User: The target is a nuclear transport factor 2 family protein from Verrucomicrobiota, possibly a single domain of it: MDTNNTISLPAVVASFLGAANRFDAVAAAACFTSDATFRDNGREFIGTAAIERLMTESNEVRPHITVTSAKVDGTTAGIVGTVVGNFPESPVELDFEFQLQDGKISQLTVS

The starting nanobody is: QVQLQESGGGLVQAGGSLRLSCAASGSISSFNSSGWYRQAPGKEREFVATILSDGDIYYADSVKGRFTISRDNAKNTVYLQMNSLKPEDTAVYYCAVEGDDEDGNDDITYYWGQGTQVTVSS

The two are predicted to dock like this:
């Protein structure tokens, strides 16, 4: 049966998730604009160097993100993801809100 | 394009067992993860279990010790063995597979099946 049940993501968002799921902090940070903001649970990381360090730290617990739904509206992409890994909250459902600029991520908020 | 087909659902008495299967077909080069989610009437879809390509396995707390996920890579099939079923396990069970885009640009793609109904009666 052809169900056509594929979640469509903007190219840079799919690239970021692929990099994150293979623990490639350099590739993940390269998906962001140079002045991008990553907000995680009330903390804020500005610029690709800070984001790369955040991703490097996060990779210690080997997180894996599965997208369960997505809503793309112009330059905004909102996804719901299940994150599993070696951390006490696993499995956890998180909201990822992306703002996009010129084919890169200018803001990501994880809540 | 990958297509997923779930099977093995049905009606079972509480305390019983079912085994779900999800066979993947189409052009996919590798799976990064395979898993099961479920949706009960009036509820949001919830995580049940996943198996990653490196063999790591994760379960929702509500199913630990009762459900076992496994994967047969030769058949591109993921299984969910469900034991000691309870009425609260009643839901549509969806297979989810994460794979790489065949264009080689490292983009991730998420595939979902149409679901199989599991009904656990007391």
């Amino acid at each position: 049966m052809d169900t056509n049940n594929t979640i469509s993501l903007p190219a840079v968002v799919a690239s970021f998730l692929g990099a994150a799921n293979r623990f490639d902090a350099v590739a993940a940070a390269a998906c962001f604009t140079s002045d991008a903001t990553f907000r995680d649970n009330g903390r804020e990381f500005i610029g690709t160097a800070a984001i790369e360090r955040l991703m490097t730290e996060s990779n210690e617990v080997r997180p894996h993100i599965t997208v369960t739904s997505a809503k793309v509206d112009g330059t905004t992409a909102g996804i719901v993801g299940t994150v599993v890994g070696n951390f006490p909250e696993s499995p956890v459902e998180l909201d990822f809100e992306f703002q996009l600029q010129d084919g890169k991520i200018s803001q990501l908020t994880v809540s | 394009q990958v297509q997923l087909q779930e099977s093995g659902g049905g009606l079972v008495q509480a305390g019983g067992s079912l085994r779900l299967s999800c066979a993947a077909s189409g052009s996919i080069s590798s799976f990064n993860s395979s898993g099961w989610y479920r949706q009960a009437p009036g509820k949001e879809r919830e995580f049940v279990a996943t198996i990653l390509s490196d063999g790591d396995i994760y379960y929702a707390d509500s199913v630990k010790g009762r459900f076992t996920i496994s994967r047969d890579n030769a058949k591109n099939t993921v299984y969910l063995q469900m034991n000691s079923l309870k009425p609260e396990d009643t839901a549509v069970y969806y297979c989810a597979v994460e794979g790489d885009d065949e264009d080689g640009n490292d983009d991730i793609t998420y595939y979902w099946g149409q679901g199989t109904q599991v009904t656990v009666s007391s």

Where do they meet?

Advisor: The site spans a target helix (A14 to R22), a strand face (H64 to T68, T82, V84), the N-terminal stretch (N5 to L9) and loops around R62 and P91. Both chains are numbered sequentially, without an antibody scheme. Every structure and outcome here is a model's prediction, untested by experiment.

User: The first trial makes two CDR3 substitutions, D100Y and D106G. D100 has no steady partner, while D106 forms a salt bridge with target R22. Is this a predicted improvement or regression?

Advisor: An improvement, and both carry forward. Y100 packs against target G18, while G106 only grazes the helix. Glycine's exposed helix surface may suit an aromatic ring, but this trial cannot divide the credit.

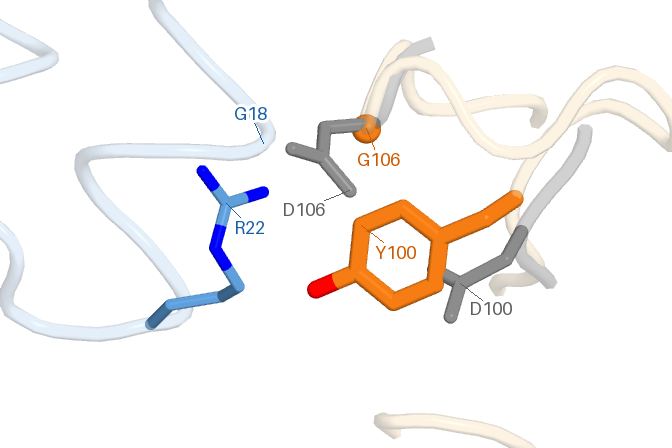
D100Y and D106G beside target G18 and R22, with old side chains gray, new ones orange and target residues blue. Dashes in these pictures mark polar contacts in a single prediction; the discussion ignores those that don't recur across predictions.

User: In CDR2, L52 rests against target H64. Should L52Q be considered a predicted gain of binding?

Advisor: No, it is neutral, so leucine stays. Glutamine keeps the packing and adds a hydrogen bond to H64, which perhaps only repays the cost of shedding water.

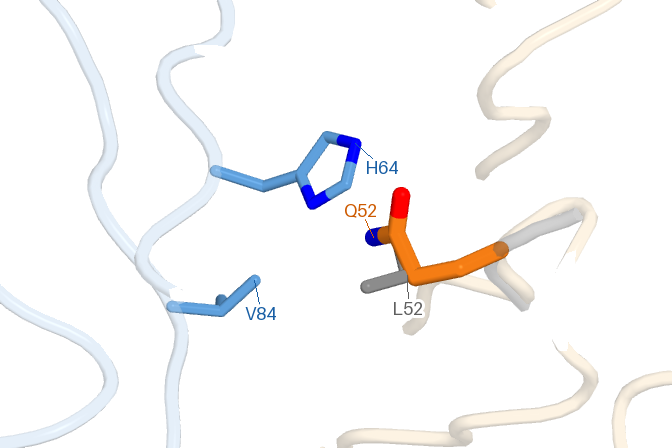
L52Q with target H64 and V84.

User: I108 in CDR3 packs against target A14, L17 and G18, with a backbone hydrogen bond to A14. How would you classify I108L's predicted effect on affinity?

Advisor: Affinity-reducing. Leucine retains only the G18 contact. A side chain branched close to the backbone probably fits this helix better.

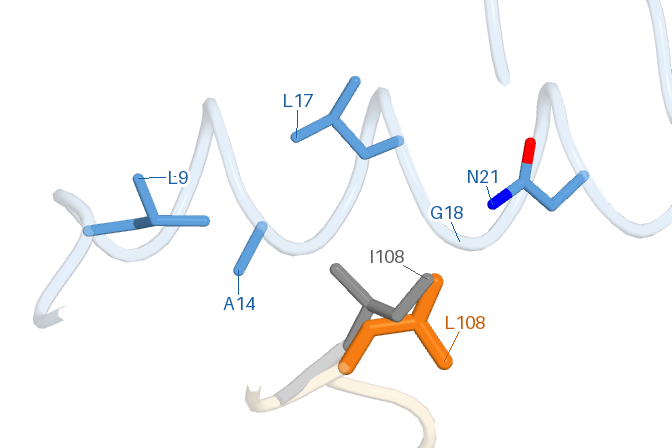
I108L with target L9, A14, L17, G18 and N21.

User: Next, L52Q is paired with Y59R in CDR2. L52 lies on target H64, and Y59 just brushes target P91. Does predicted binding survive intact?

Advisor: Yes, intact but no better, so neither is kept. Q52 again bonds to H64, and R59 remains at the fringe, where its charge seems to matter little.

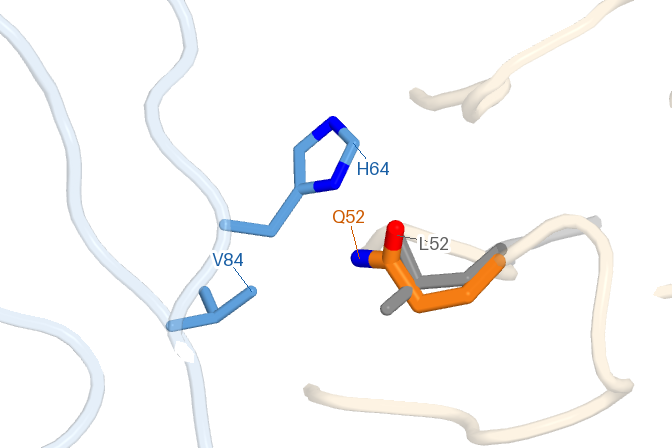
L52Q with target H64 and V84.

User: S33 in CDR1 packs against target H64 and hydrogen-bonds to it. Is predicted binding lower or higher after S33N?

Advisor: Much higher, and N33 joins the running best. It makes the same kinds of contact, so these don't explain the gain. Its amide may simply fit the histidine better.

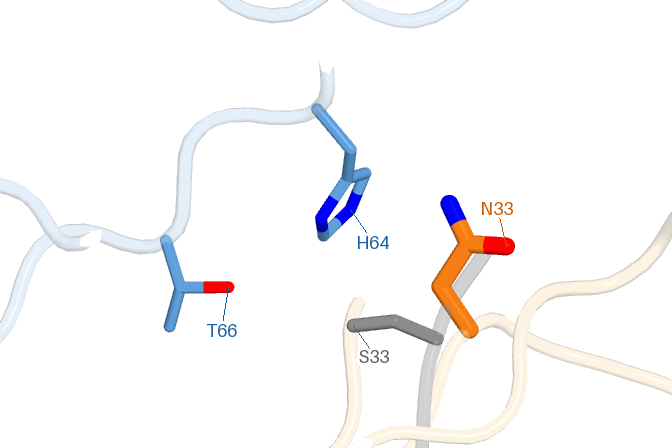
S33N with target H64 and T66.

User: The backbone of G106 now hydrogen-bonds to target R22. Is the reversion G106D predicted to bind more strongly than the running best?

Advisor: No, more weakly, although the salt bridge to R22 returns. Glycine thus helps in its own right, perhaps because the loop's freedom to bend outweighs an exposed ion pair.

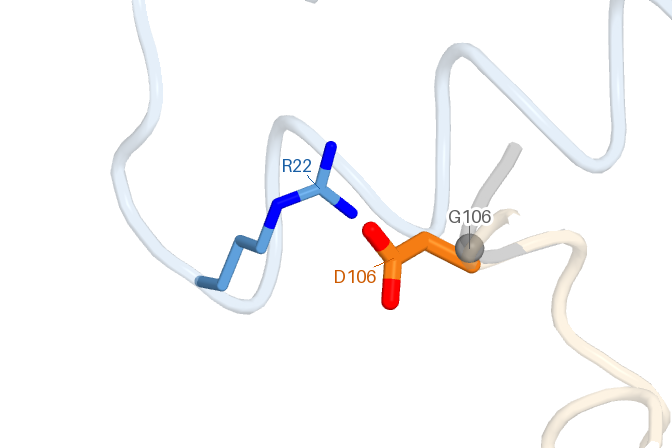
G106D with target R22.

User: Y110 in CDR3 packs against target L9, T66 and V67, and hydrogen-bonds to the backbones of I7 and I65. Does the model make Y110I an improvement or a regression?

Advisor: A large regression. Isoleucine loses those bonds and makes only glancing contacts. It is probably too short to bridge the target's N-terminal stretch and strand.

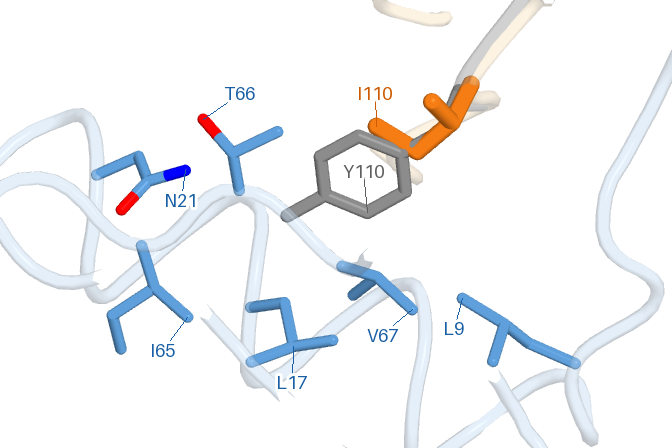
Y110I with target L9, L17, N21, I65, T66 and V67.

User: Its neighbor Y111 leans on target T6. Is Y111Q expected to gain binding?

Advisor: No, it loses a great deal. Glutamine still packs against T6 and even hydrogen-bonds to it, so the contacts leave the loss unexplained. The ring may support the loop's shape.

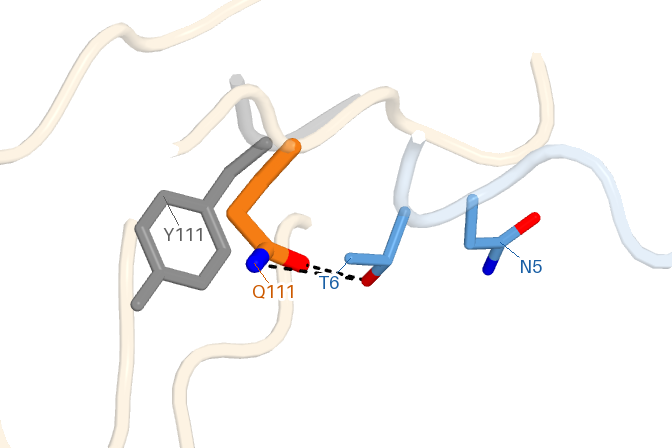
Y111Q with target N5 and T6.

User: Y110W enlarges the ring that links target I7 and L9 to I65, T66 and V67. Is it predicted to enhance affinity, reduce it or be neutral?

Advisor: To reduce it, though less than isoleucine does. Tryptophan packs against target L17, T66 and V67 but gives up L9 and both hydrogen bonds. Tyrosine's size and hydroxyl both seem to count.

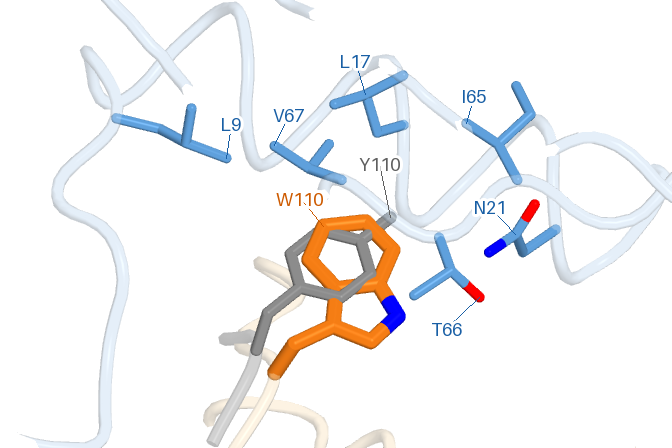
Y110W with target L9, L17, N21, I65, T66 and V67.

User: E98 in CDR3 hydrogen-bonds to target H64. Does modelled binding survive E98I?

Advisor: No, it weakens sharply. Isoleucine only skims target N21, I65 and T66, and binder N33 stops packing against H64. This polar patch apparently needs a hydrogen-bonding partner.

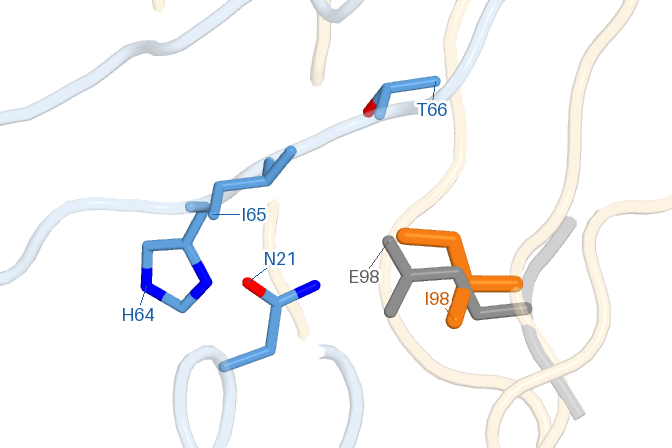
E98I with target N21, H64, I65 and T66.

User: N33Q lengthens the amide that packs against and bonds to target H64. Is computed binding lower or higher?

Advisor: Far lower. Glutamine leaves H64 for a hydrogen bond with target T66, and binder Y37 loses its contact with target T82. Asparagine's length seems right, with serine falling short and glutamine overshooting.

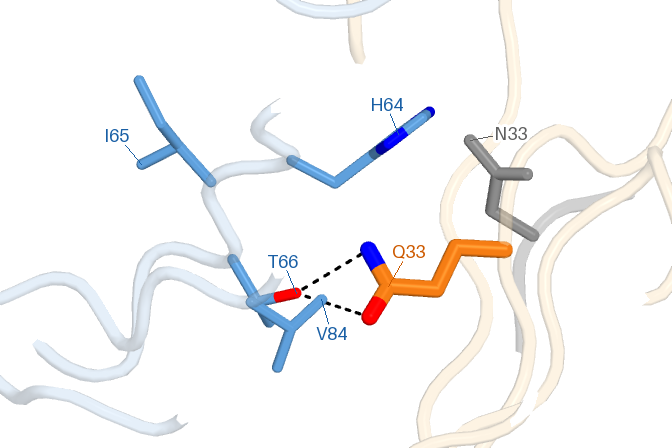
N33Q with target H64, I65, T66 and V84.

User: Now D107P comes with I108V. D107 touches target A14 and hydrogen-bonds to S15, while I108 covers A14, L17 and G18. Is this a stronger binder in the prediction?

Advisor: No, equivalent, and the pair is not kept. Proline touches A14 but loses S15. Valine keeps the backbone bond to A14 and packs against L17 and G18. Both could be neutral, or they could cancel.

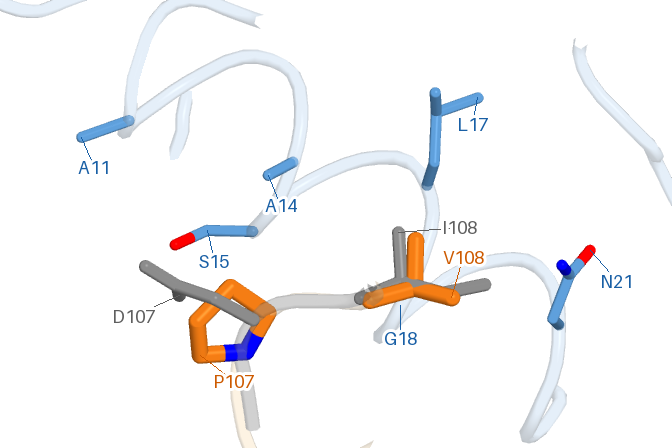
D107P and I108V with target A11, A14, S15, L17, G18 and N21.

User: D54 in CDR2 forms a salt bridge with target R62. Is D54S a predicted improvement or regression?

Advisor: Neither; it performs on par, and D54 stays. Serine hardly reaches R62, suggesting that this ion pair contributes little.

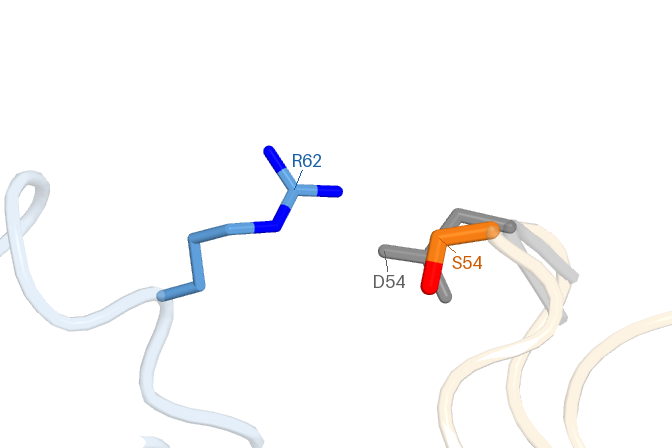
D54S with target R62.

User: What about I108V alone, where isoleucine sits on target A14, L17 and G18? Is that a predicted gain of binding?

Advisor: Yes, and it enters the running best. Valine keeps those contacts, while binder Y100 gains packing and a hydrogen bond with target N21. Binder E98 bonds to target T66, though N33 loses its bond to H64. The smaller branched side chain may let the loop settle, a benefit that D107P apparently offsets.

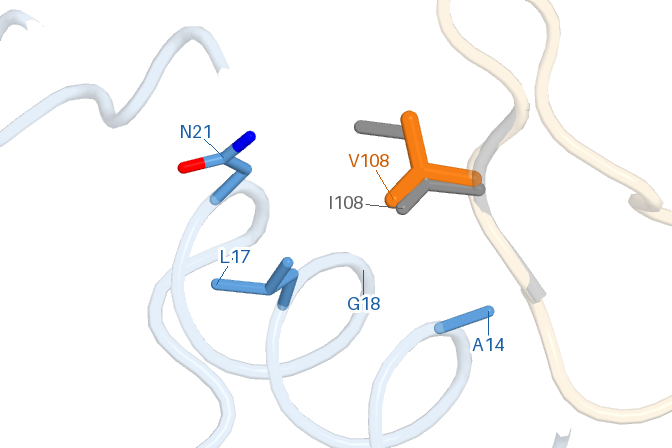
I108V with target A14, L17, G18 and N21.

User: Y59 has only slight contact with target P91. How does the model classify Y59N?

Advisor: Neutral, so tyrosine stays. Asparagine is just as peripheral, which probably explains the indifference.

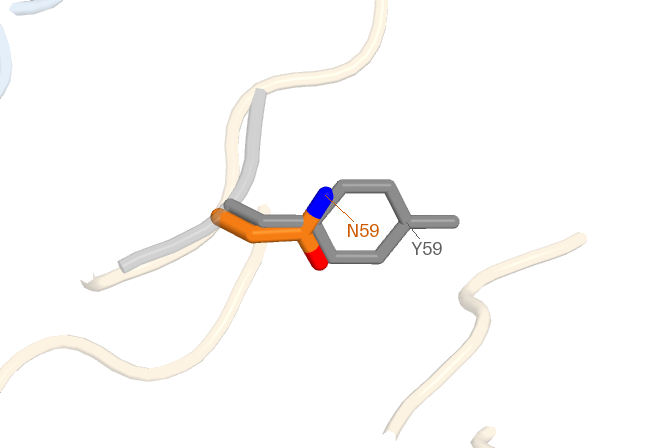
Y59N, with no target residue near enough to be drawn.

User: Y59L now accompanies Y110Q. Y59 brushes target P91, while Y110 spans I7, L9 and I65 to V67, and now also bonds to target N21. Does predicted binding survive?

Advisor: No, it falls steeply. L59 stays marginal. Q110 bonds to the backbones of I65 and V67 and touches T66, but loses I7, L9 and N21. Given the earlier trials, the missing ring at 110 is the likelier cause.

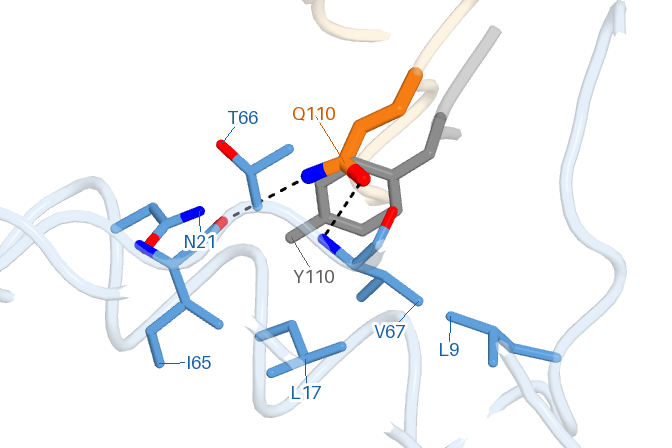
Y110Q with target L9, L17, N21, I65, T66 and V67.

User: L52 packs against target H64, and D107 contacts target A14 and S15. Is predicted binding lower or higher after L52P with D107I?

Advisor: Much lower. P52 has no steady contact, and I107 loses the hydrogen bond to S15 and scarcely meets the helix. Proline may also distort CDR2, but neither substitution is isolated.

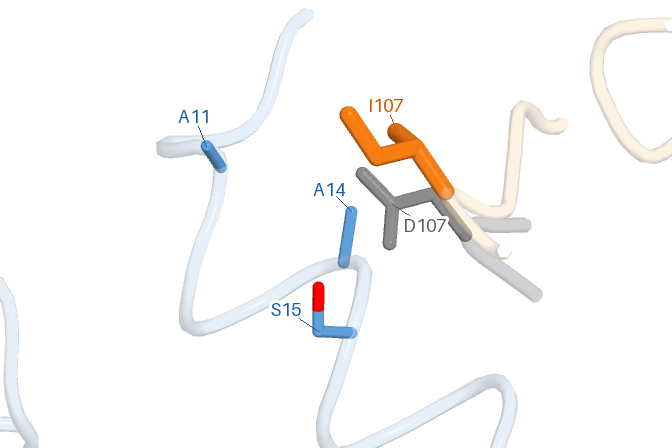
D107I with target A11, A14 and S15.

User: L52S is combined with V108M, changing the residue on target H64 and the one on A14, L17 and G18. Is this predicted to be stronger than the running best?

Advisor: No, far weaker. Serine nearly loses H64. Methionine touches L17 and G18 but loses A14, and binder Y37, F47 and T50 each lose a contact with the strands. A poor fit at either position could shift the nanobody.

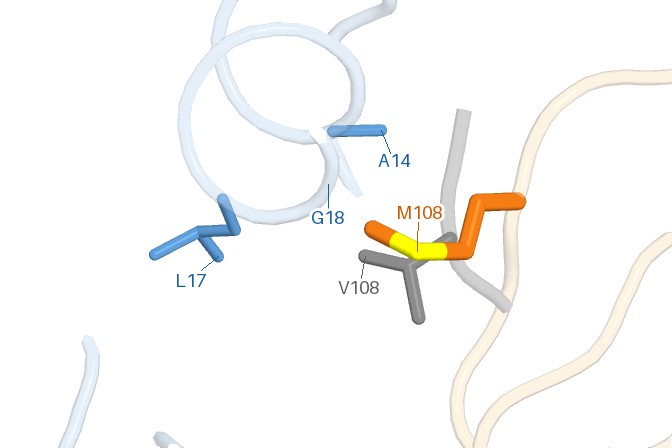
V108M with target A14, L17 and G18.

User: Which design is best overall?

Advisor: The one carrying S33N, D100Y, D106G and I108V, which is predicted to bind far better than the start, with a confidently modelled interface: QVQLQESGGGLVQAGGSLRLSCAASGSISSFNNSGWYRQAPGKEREFVATILSDGDIYYADSVKGRFTISRDNAKNTVYLQMNSLKPEDTAVYYCAVEGYDEDGNGDVTYYWGQGTQVTVSS

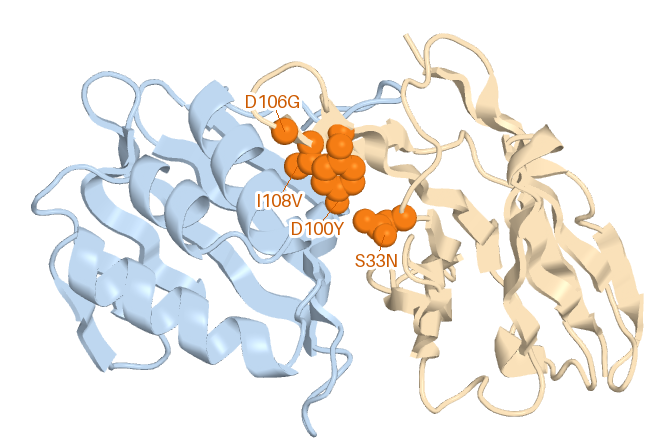
The final complex, with the target pale blue, the binder pale orange and side chains that differ from the start as orange spheres.

User: What does this target want from a binder?

Advisor: The predictions favor tyrosine at binder position 110, bridging the target's N-terminal stretch and strand, with Y111 beside it. Around target H64 they favor asparagine at 33, a hydrogen-bonding glutamate at 98, and a side chain at 52 long enough to pack, such as leucine or glutamine.

Along the target helix they favor small, branched valine at 108 and glycine at 106. Y100 and D107 also sit well there, though neither is varied alone. Binder Y37, F47, T50, Y58 and W112 pack against the target too, but no trial probes them. Positions 54 and 59 appear tolerant.

The predictions argue against replacing Y110 or Y111, lengthening N33, making 98 hydrophobic, or putting leucine and probably methionine at 108. An added salt bridge or hydrogen bond is no guarantee of a gain, and fit seems to matter more.